User: The target is a TfoX C-terminal domain-containing protein from Alphaproteobacteria, and the binder is a nanobody.

Target sequence: MKMTRKISQMRNLGPAMERMLAEIDIRNEDDLREKGAIDAWHQLRFVFGKRISLVALYAMHASLEDRLWQDVSKQEKARLKRAATESKTSRNNAKAAPATQHGQD

Starting design: EVQLVESGGGLVQAGGSLRLSCAASGFSVRIYDMGWYRQAPGKQRVVVASIKFYGSTNYPDSVKGRFTISRDNAKNTVYLQMNSLKPEDTAVYYCAKIRYTSVDSVSHWGQGTQVTVSS

Backbone model:
Amino acid sequence: MKMTRKISQMRNLGPAMERMLAEIDIRNEDDLREKGAIDAWHQLRFVFGKRISLVALYAMHASLEDRLWQDVSKQEKARLKRAATESKTSRNNAKAAPATQHGQD
Amino acid sequence: EVQLVESGGGLVQAGGSLRLSCAASGFSVRIYDMGWYRQAPGKQRVVVASIKFYGSTNYPDSVKGRFTISRDNAKNTVYLQMNSLKPEDTAVYYCAKIRYTSVDSVSHWGQGTQVTVSS
């Protein structure tokens, strides 16, 4: 039997995050796992703007591994931040070796 | 209730153009990934265009350069501009709301609109 938790029952996540994730059709742990923390954060950031901090990204990432977000290492945070904040243009085509970052526009 | 209603299909000569529209209700096209899919008789339904909520688009090689997906957030409508149509493009065309990240993660389909390209 597969058990799925409501968002508010997941470690690091509460009722406020549950309400925001519901706005992008993410209602439970299985939905969040299928969407992934980086993509969920990107869409939440698009919908809600500055109210969605990088802490939310780290929290969702850690919750899918059943870890406290405070236990996410500095190196993990840097990787997550880089993946989440790459420009759409850079992310779509930036697989070339030693590419510099691309500007937003 | 989520609804997607396609229109603009019909019969067109090879080399011609059609513009399909997908009027959405019950959700905002502004914040979701959306796609156009087609199904020819006896074949699987396949994606022919997708658009991310942030505007990035993707097309399979078979239609790249000929098909363009776009949306008008004010009208809550998604479009598929189809140019240089070929008989192979004959199919029922479906608009879809994409739930997760993969174009395979469709949560809702429209009823479809027939496109027939005559030689």

How does this design sit on the target?

Model: All three binding loops take part, with residues numbered sequentially along each chain. In CDR1, I31 rests against target F46 and V47 and hydrogen-bonds through its backbone to target Q43, while Y32 lies beside target E23, I24 and D25. In CDR2, F53 covers target H42, Q43 and F46 on a helix, and Y54 reaches target H42 and R91. In CDR3, K97 and R99 form salt bridges with target D25 and D31 respectively, Y100 lies against target I26, D31, E34 and K35, and T101 hydrogen-bonds to target D39.

These structures and all effects on binding are a prediction model's presumably reasonable guesses, not measurements.

User: What happens with Y to H at position 100 and T to A at position 101?

Model: Besides its packing, Y100 hydrogen-bonds to target D31 and, through its backbone, to target K35. T101 bonds to target D39. Predicted affinity decreases sharply, so the start remains the working design. The candidate cannot be placed reliably on the target. A smaller ring and the loss of both hydroxyls may undermine CDR3, but neither edit can be blamed alone.

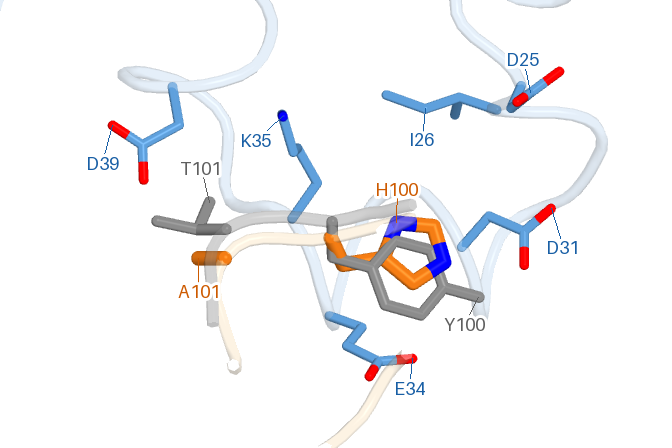
Y to H at position 100 and T to A at position 101, with old side chains gray, new ones orange, and target residues, including D31, K35 and D39, blue. Each close-up shows one of several predicted models, with close polar atoms joined by dashes; the text follows the consensus of the predictions, so the two can differ.

User: And Y to F at position 32?

Model: Y32 lies against target I24 and D25 and hydrogen-bonds to the backbone of target E23. The edit is predicted to improve binding and enters the working design. F32 keeps the packing without the hydrogen bond, and the binder shifts so that its T101 presses against target D39. The ring seems to be the useful part, and removing the hydroxyl may let it settle more comfortably.

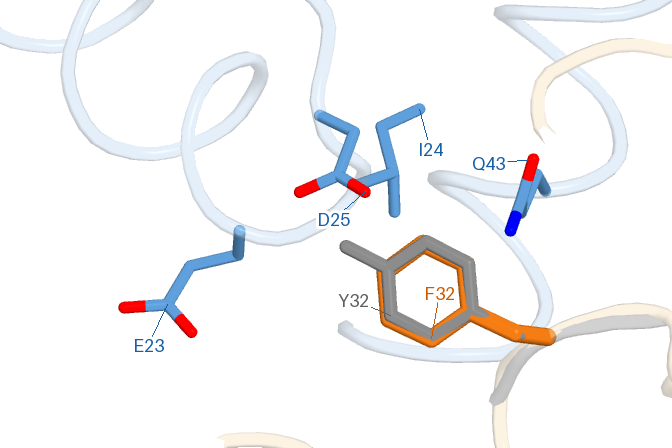
Y to F at position 32, beside target E23, I24, D25 and Q43.

User: What about F to V at position 53?

Model: F53 covers target H42, Q43 and F46. Valine is computed to be strongly unfavorable, so phenylalanine stays. No dependable bound arrangement emerges. A short, branched side chain probably cannot span the stretch of helix that the flat ring covers.

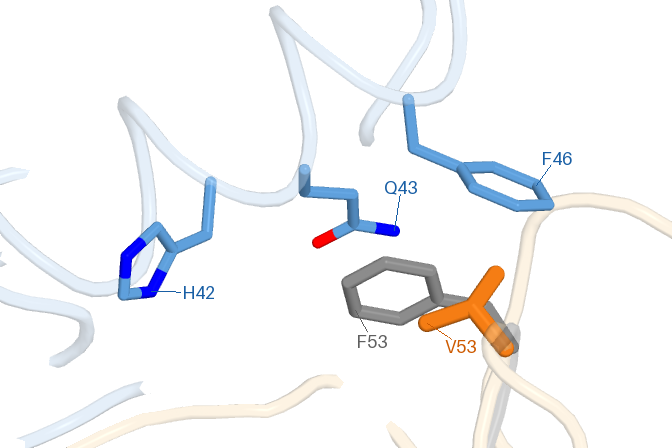
F to V at position 53, with target H42, Q43 and F46.

User: How does a candidate with R to L at position 30 and T to L at position 57 fare?

Model: R30 only grazes target F46, and T57 only grazes target A99. Predicted affinity decreases, and both edits are dropped. The binder shifts, with L30 still at the edge of target F46 and L57 finding no lasting partner. These marginal contacts do not explain the decline.

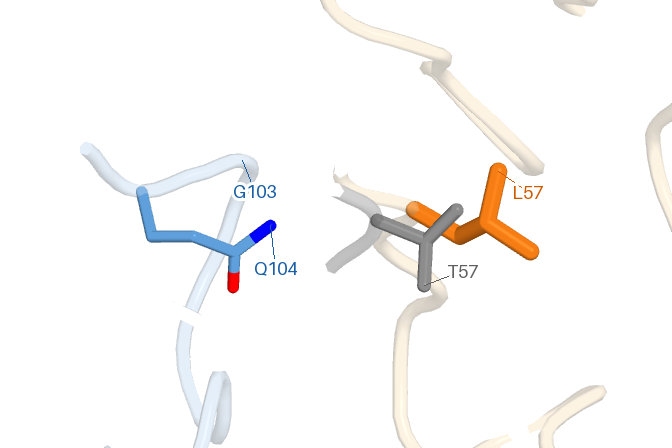
T to L at position 57, with target G103 and Q104.

User: Suppose the edits are K to S at position 52 and Y to G at position 54.

Model: K52 has no stable contact, and in the working design Y54 just brushes target F46, R91, N92 and K95. The pair is predicted to impair binding and is not kept. S52 skims target N92, G54 skims target F46, and binder T101 loses its packing against target D39 as the pose moves. Glycine may loosen CDR2, though the two edits are not separated.

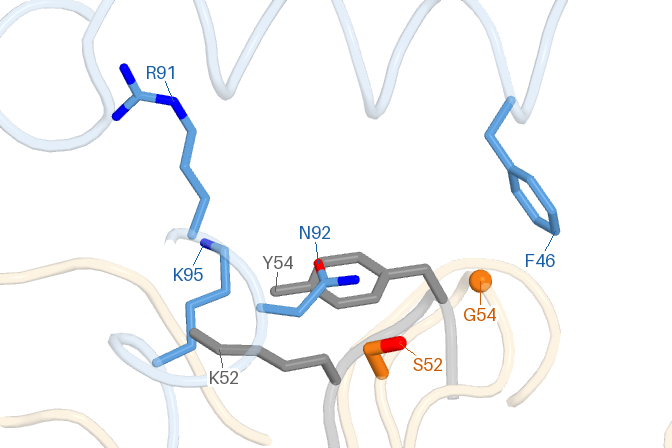
Y to G at position 54 and K to S at position 52, with target F46, R91, N92 and K95.

User: What about Y to F at position 54, S to L at position 56 and Y to F at position 100?

Model: Y54 has those same glancing contacts, and S56 lightly touches target N92 and K95. Y100 lies against target D31, E34 and K35, hydrogen-bonding to D31. The combination is computed to be favorable and becomes the working design.

In the adjusted pose, F54 meets target T89, L56 has no steady partner, F100 adds target I26 to its packing, and binder R99 gains a salt bridge to target E34. More hydrophobic side chains may fit better here, but this candidate alone cannot show which edit helps.

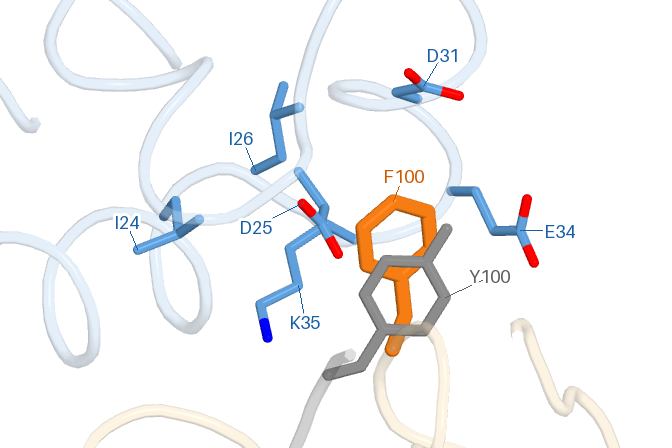
Y to F at position 100, with target I26, D31, E34 and K35.

User: And reversing just one of those, with F to Y at position 100?

Model: F100 sits against target I26, D31, E34 and K35. Predicted affinity is essentially unchanged, so the working design keeps F100. Tyrosine retains the packing and bonds to target D31. Binder T101 regains its hydrogen bond to target D39, while binder R99 trades its bridge to target E34 for packing against target D25. Either ring appears to serve, which points to position 54, 56 or both for the preceding gain.

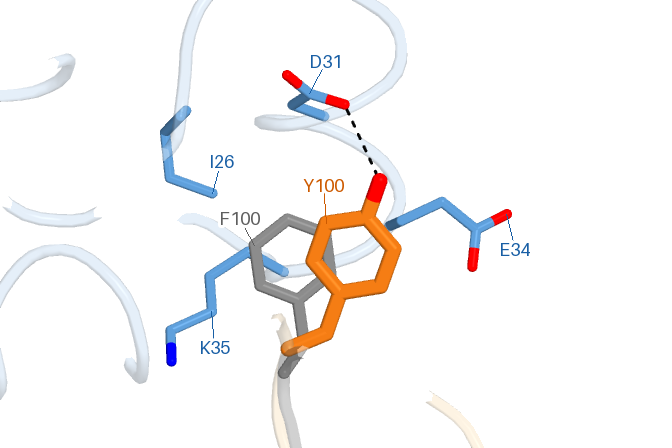
F to Y at position 100, beside target I26, D31, E34 and K35.

User: What do F to I at position 32, F to L at position 54 and F to R at position 100 do together?

Model: F32 contacts target I24 and D25, F54 contacts target T89, and F100 contacts target I26, D31, E34 and K35. A large decrease in predicted affinity rules this candidate out. It has no reliable placement. Removing these rings probably costs packing that arginine cannot repay, even near acidic residues, although each edit's share is unknown.

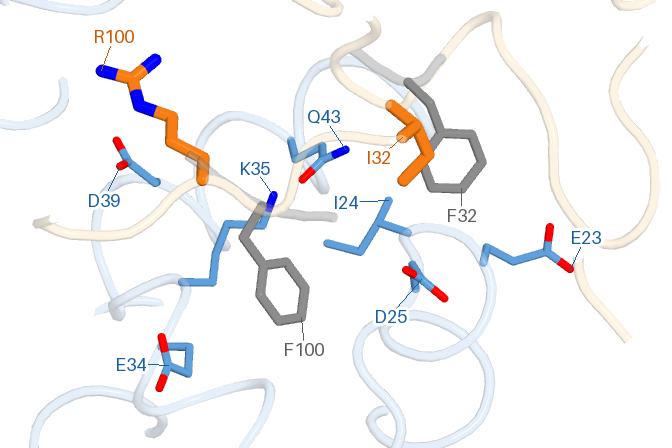
F to R at position 100 and F to I at position 32, with target residues including I24, D25, E34 and K35.

User: How about I to S at position 31?

Model: I31 rests on target F46 and V47, with its backbone bonded to target Q43. Serine is predicted to impair binding severely, and isoleucine stays. The backbone bond survives, but the hydrophobic packing disappears, and binder T101 slips from target D39 in the altered pose. A small polar group likely leaves the nonpolar patch poorly covered.

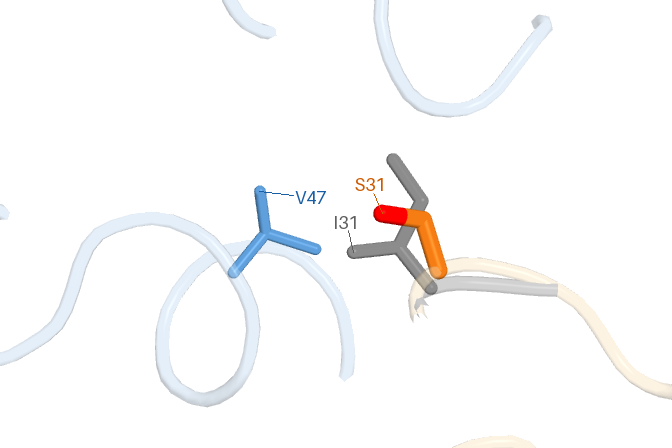
I to S at position 31, with target V47.

User: What follows from R to P at position 99?

Model: R99 forms salt bridges with target D31 and E34. This edit is computed to be highly unfavorable and is discarded. P99 makes no lasting contact. As the binder moves, its F100 leaves target I26, and its T101 switches from target D39 to E34. Proline removes the positive charge and restricts the backbone, and both changes plausibly matter.

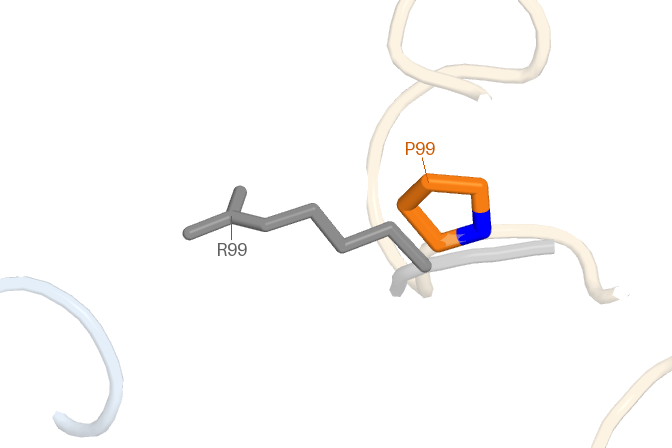
R to P at position 99, with no target residue close enough to be drawn.

User: And F to Q at position 53 with K to D at position 97?

Model: F53 lies against target Q43 and F46, and K97 pairs with target D25. Predicted affinity decreases greatly, leaving the working design as it is. No convincing complex emerges. Glutamine gives up the ring, and aspartate would put a negative charge near target D25, so either edit could be responsible.

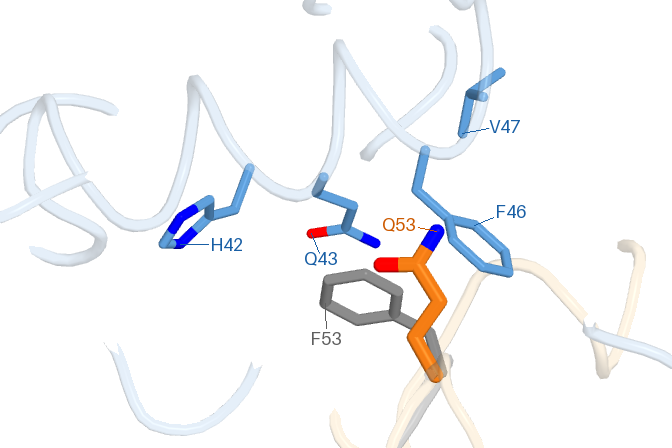
F to Q at position 53, with target H42, Q43, F46 and V47.

User: What about F to N at position 100?

Model: F100 covers target I26, D31, E34 and K35. Asparagine is predicted to impair binding and is not adopted. N100 hydrogen-bonds to target K35, Q43 and the backbone of I24. The binder repositions, and its framework residues Y37, R45 and V47 bond to the target backbone at P98, Q101 and A99 respectively.

Meanwhile, binder I31 loses target F46, binder R99 loses its bridge to target D31, and binder T101 loses its packing against target D39. The added hydrogen bonds apparently do not make up for the ring and the contacts lost with it.

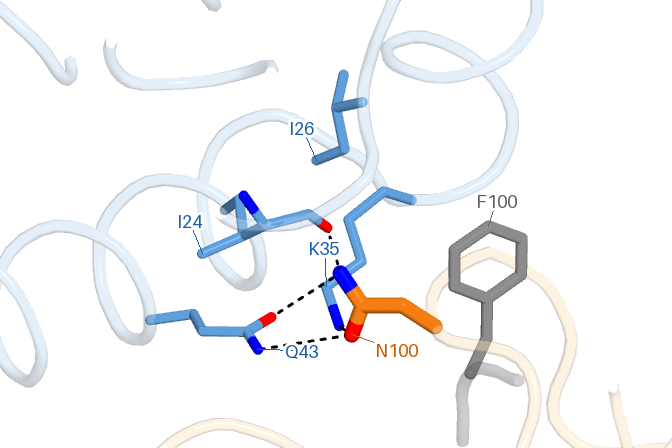
F to N at position 100, with target I24, I26, K35 and Q43.

User: How do R to W at position 30 and F to Y at position 100 fare?

Model: R30 skims target F46, while F100 lies on target I26, D31, E34 and K35. The pair is computed to be unfavorable and is set aside. W30 now presses against target F46, and Y100 adds its bond to target D31. With the shift, binder F53 gains target H42, and binder R99 loses its bridge to target E34. Since tyrosine alone is neutral, tryptophan is the likely cause, though its contacts do not reveal why.

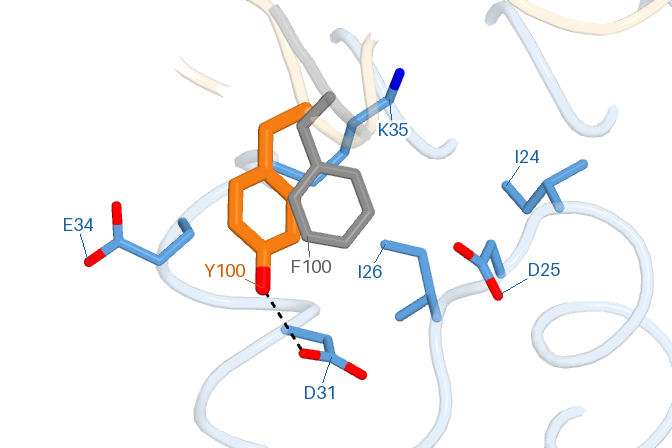
F to Y at position 100, with target I24, D25, I26, D31, E34 and K35.

User: What of R to V at position 30, I to K at position 31 and G to M at position 55?

Model: R30 brushes target F46, I31 covers target F46 and V47, and G55 has no regular partner. Predicted affinity decreases steeply, so none of these is carried forward. In a shifted pose, V30 meets target F46 and M55 stays unengaged. K31 keeps target V47 and the backbone bond to target Q43, and gains a salt bridge to target E23, but loses F46. That fits a need for hydrophobic bulk at position 31, without clearing the other edits.

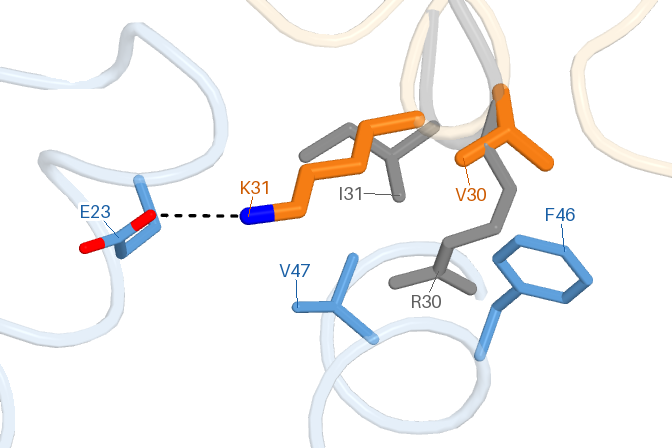
I to K at position 31 and R to V at position 30, with target E23, F46 and V47.

User: And R to K at position 99 with F to Y at position 100?

Model: R99 bridges target D31 and E34, and F100 rests on target I26, D31, E34 and K35. Predicted affinity increases, making this the working design. K99 bridges target D31 and lies against target D25. Y100 keeps the ring's packing and bonds to target D31 and, through its backbone, to target K35. Binder T101 also hydrogen-bonds to target D39.

Because tyrosine alone makes no clear difference, lysine appears to supply the gain in this setting. Its slimmer tip may keep the charge pairing while letting CDR3 settle into better hydrogen-bonding positions.

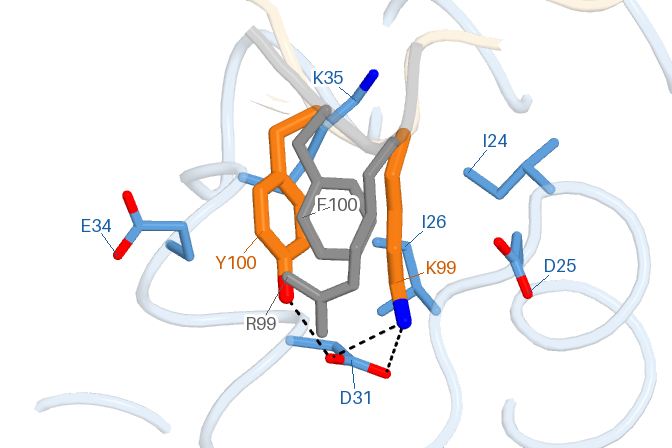
F to Y at position 100 and R to K at position 99, with target D25, I26, D31, E34 and K35.

User: What happens with T to F at position 101?

Model: T101 hydrogen-bonds to target D39. Phenylalanine is predicted to impair binding greatly, so threonine stays. F101 leans on target D39 and K95, but the hydrogen bond is gone, and binder Y100 loses its backbone bond to target K35. A bulky nonpolar ring probably suits the carboxylate poorly and displaces the loop.

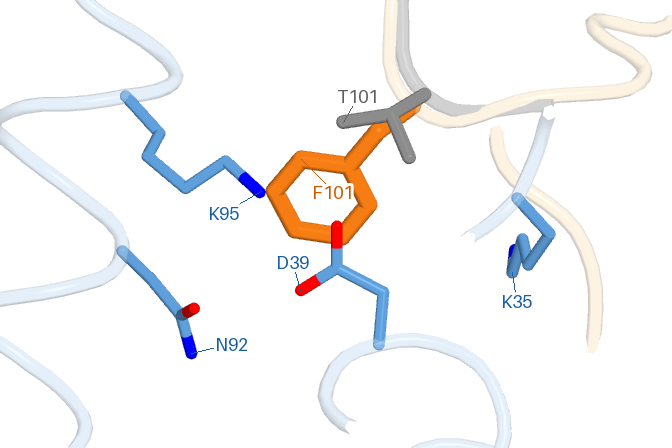
T to F at position 101, with target K35, D39, N92 and K95.

User: How about F to L at position 53?

Model: F53 sits against target Q43 and F46. Leucine is computed to be very unfavorable and is not kept. As with valine, no trustworthy pose results. Hydrophobicity alone seems insufficient, suggesting that this site depends on the reach and flat face of an aromatic ring.

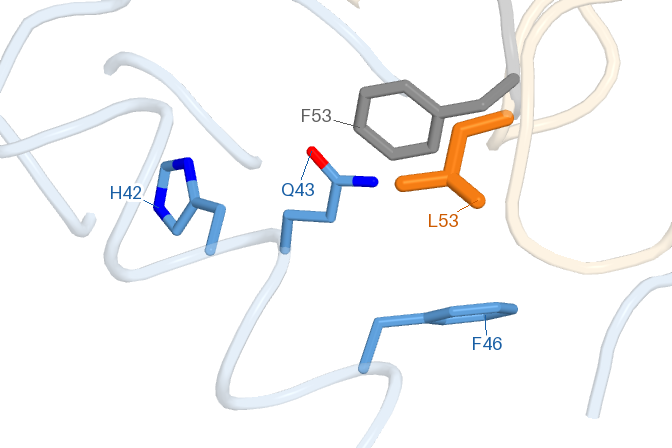
F to L at position 53, beside target H42, Q43 and F46.

User: And G to E at position 55 with K to T at position 99?

Model: G55 has no stable contact, while K99 touches target D25 and bridges target D31. Predicted affinity decreases sharply, and the working design stands. E55 finds no partner. T99 still touches target D25 but makes no salt bridge, and binder Y100 loses its backbone bond to target K35 as the pose changes. Losing the positive charge is a plausible cause, although replacing the flexible glycine may also contribute.

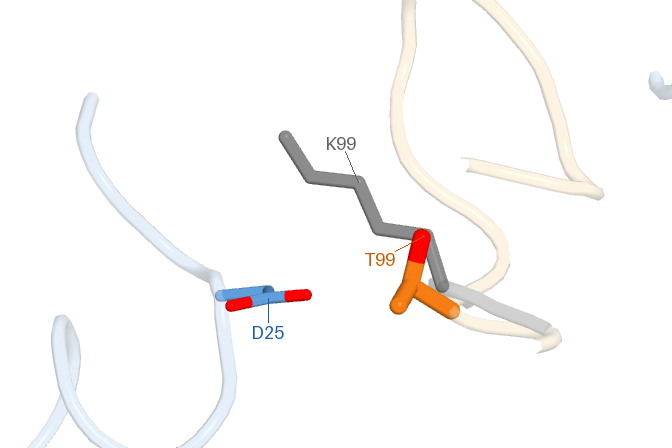
K to T at position 99, with target D25.

User: Which design comes out best overall?

Model: It is the working design, with Y to F at position 32, Y to F at position 54, S to L at position 56 and R to K at position 99. Predicted affinity increases greatly over the start, and the interface is modelled with confidence. In this complex, binder F54 and L56 both rest against target R91.

Final sequence: EVQLVESGGGLVQAGGSLRLSCAASGFSVRIFDMGWYRQAPGKQRVVVASIKFFGLTNYPDSVKGRFTISRDNAKNTVYLQMNSLKPEDTAVYYCAKIKYTSVDSVSHWGQGTQVTVSS

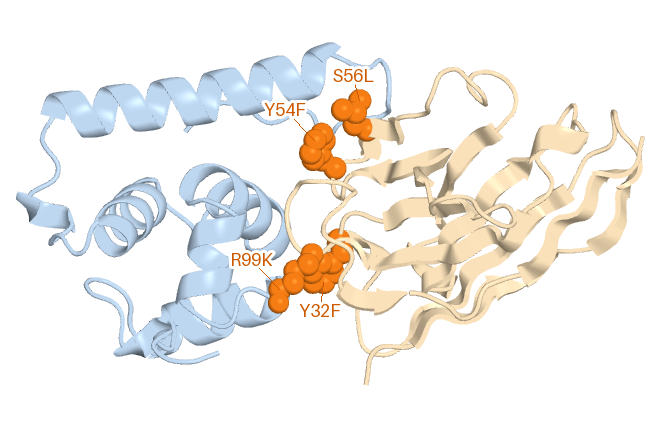
The whole final complex, with the target pale blue, the binder pale orange and side chains that differ from the start as orange spheres.

User: So what does this target want from a binder?

Model: The predictions favor hydrophobic cover for the target helix bearing Q43, F46 and V47, from isoleucine at binder position 31 and phenylalanine at 53. At binder position 32 they prefer phenylalanine to tyrosine against target I24 and D25. Binder F54 and L56 are favored as a pair, with their separate roles unresolved.

In CDR3, they favor positive charges facing target D25 and D31. Lysine does best at binder position 99, and binder K97 holds a salt bridge, though it is never edited alone. Binder position 100 suits tyrosine or phenylalanine, and 101 suits a small hydrogen-bond donor such as threonine facing target D39.

They argue against polar residues at binder position 31, aliphatic replacements at 53, losing the charge at 99, giving up the six-membered ring at 100, and a bulky ring at 30 or 101. New contacts tend to be a poor trade when they displace this core of packing and charge pairing.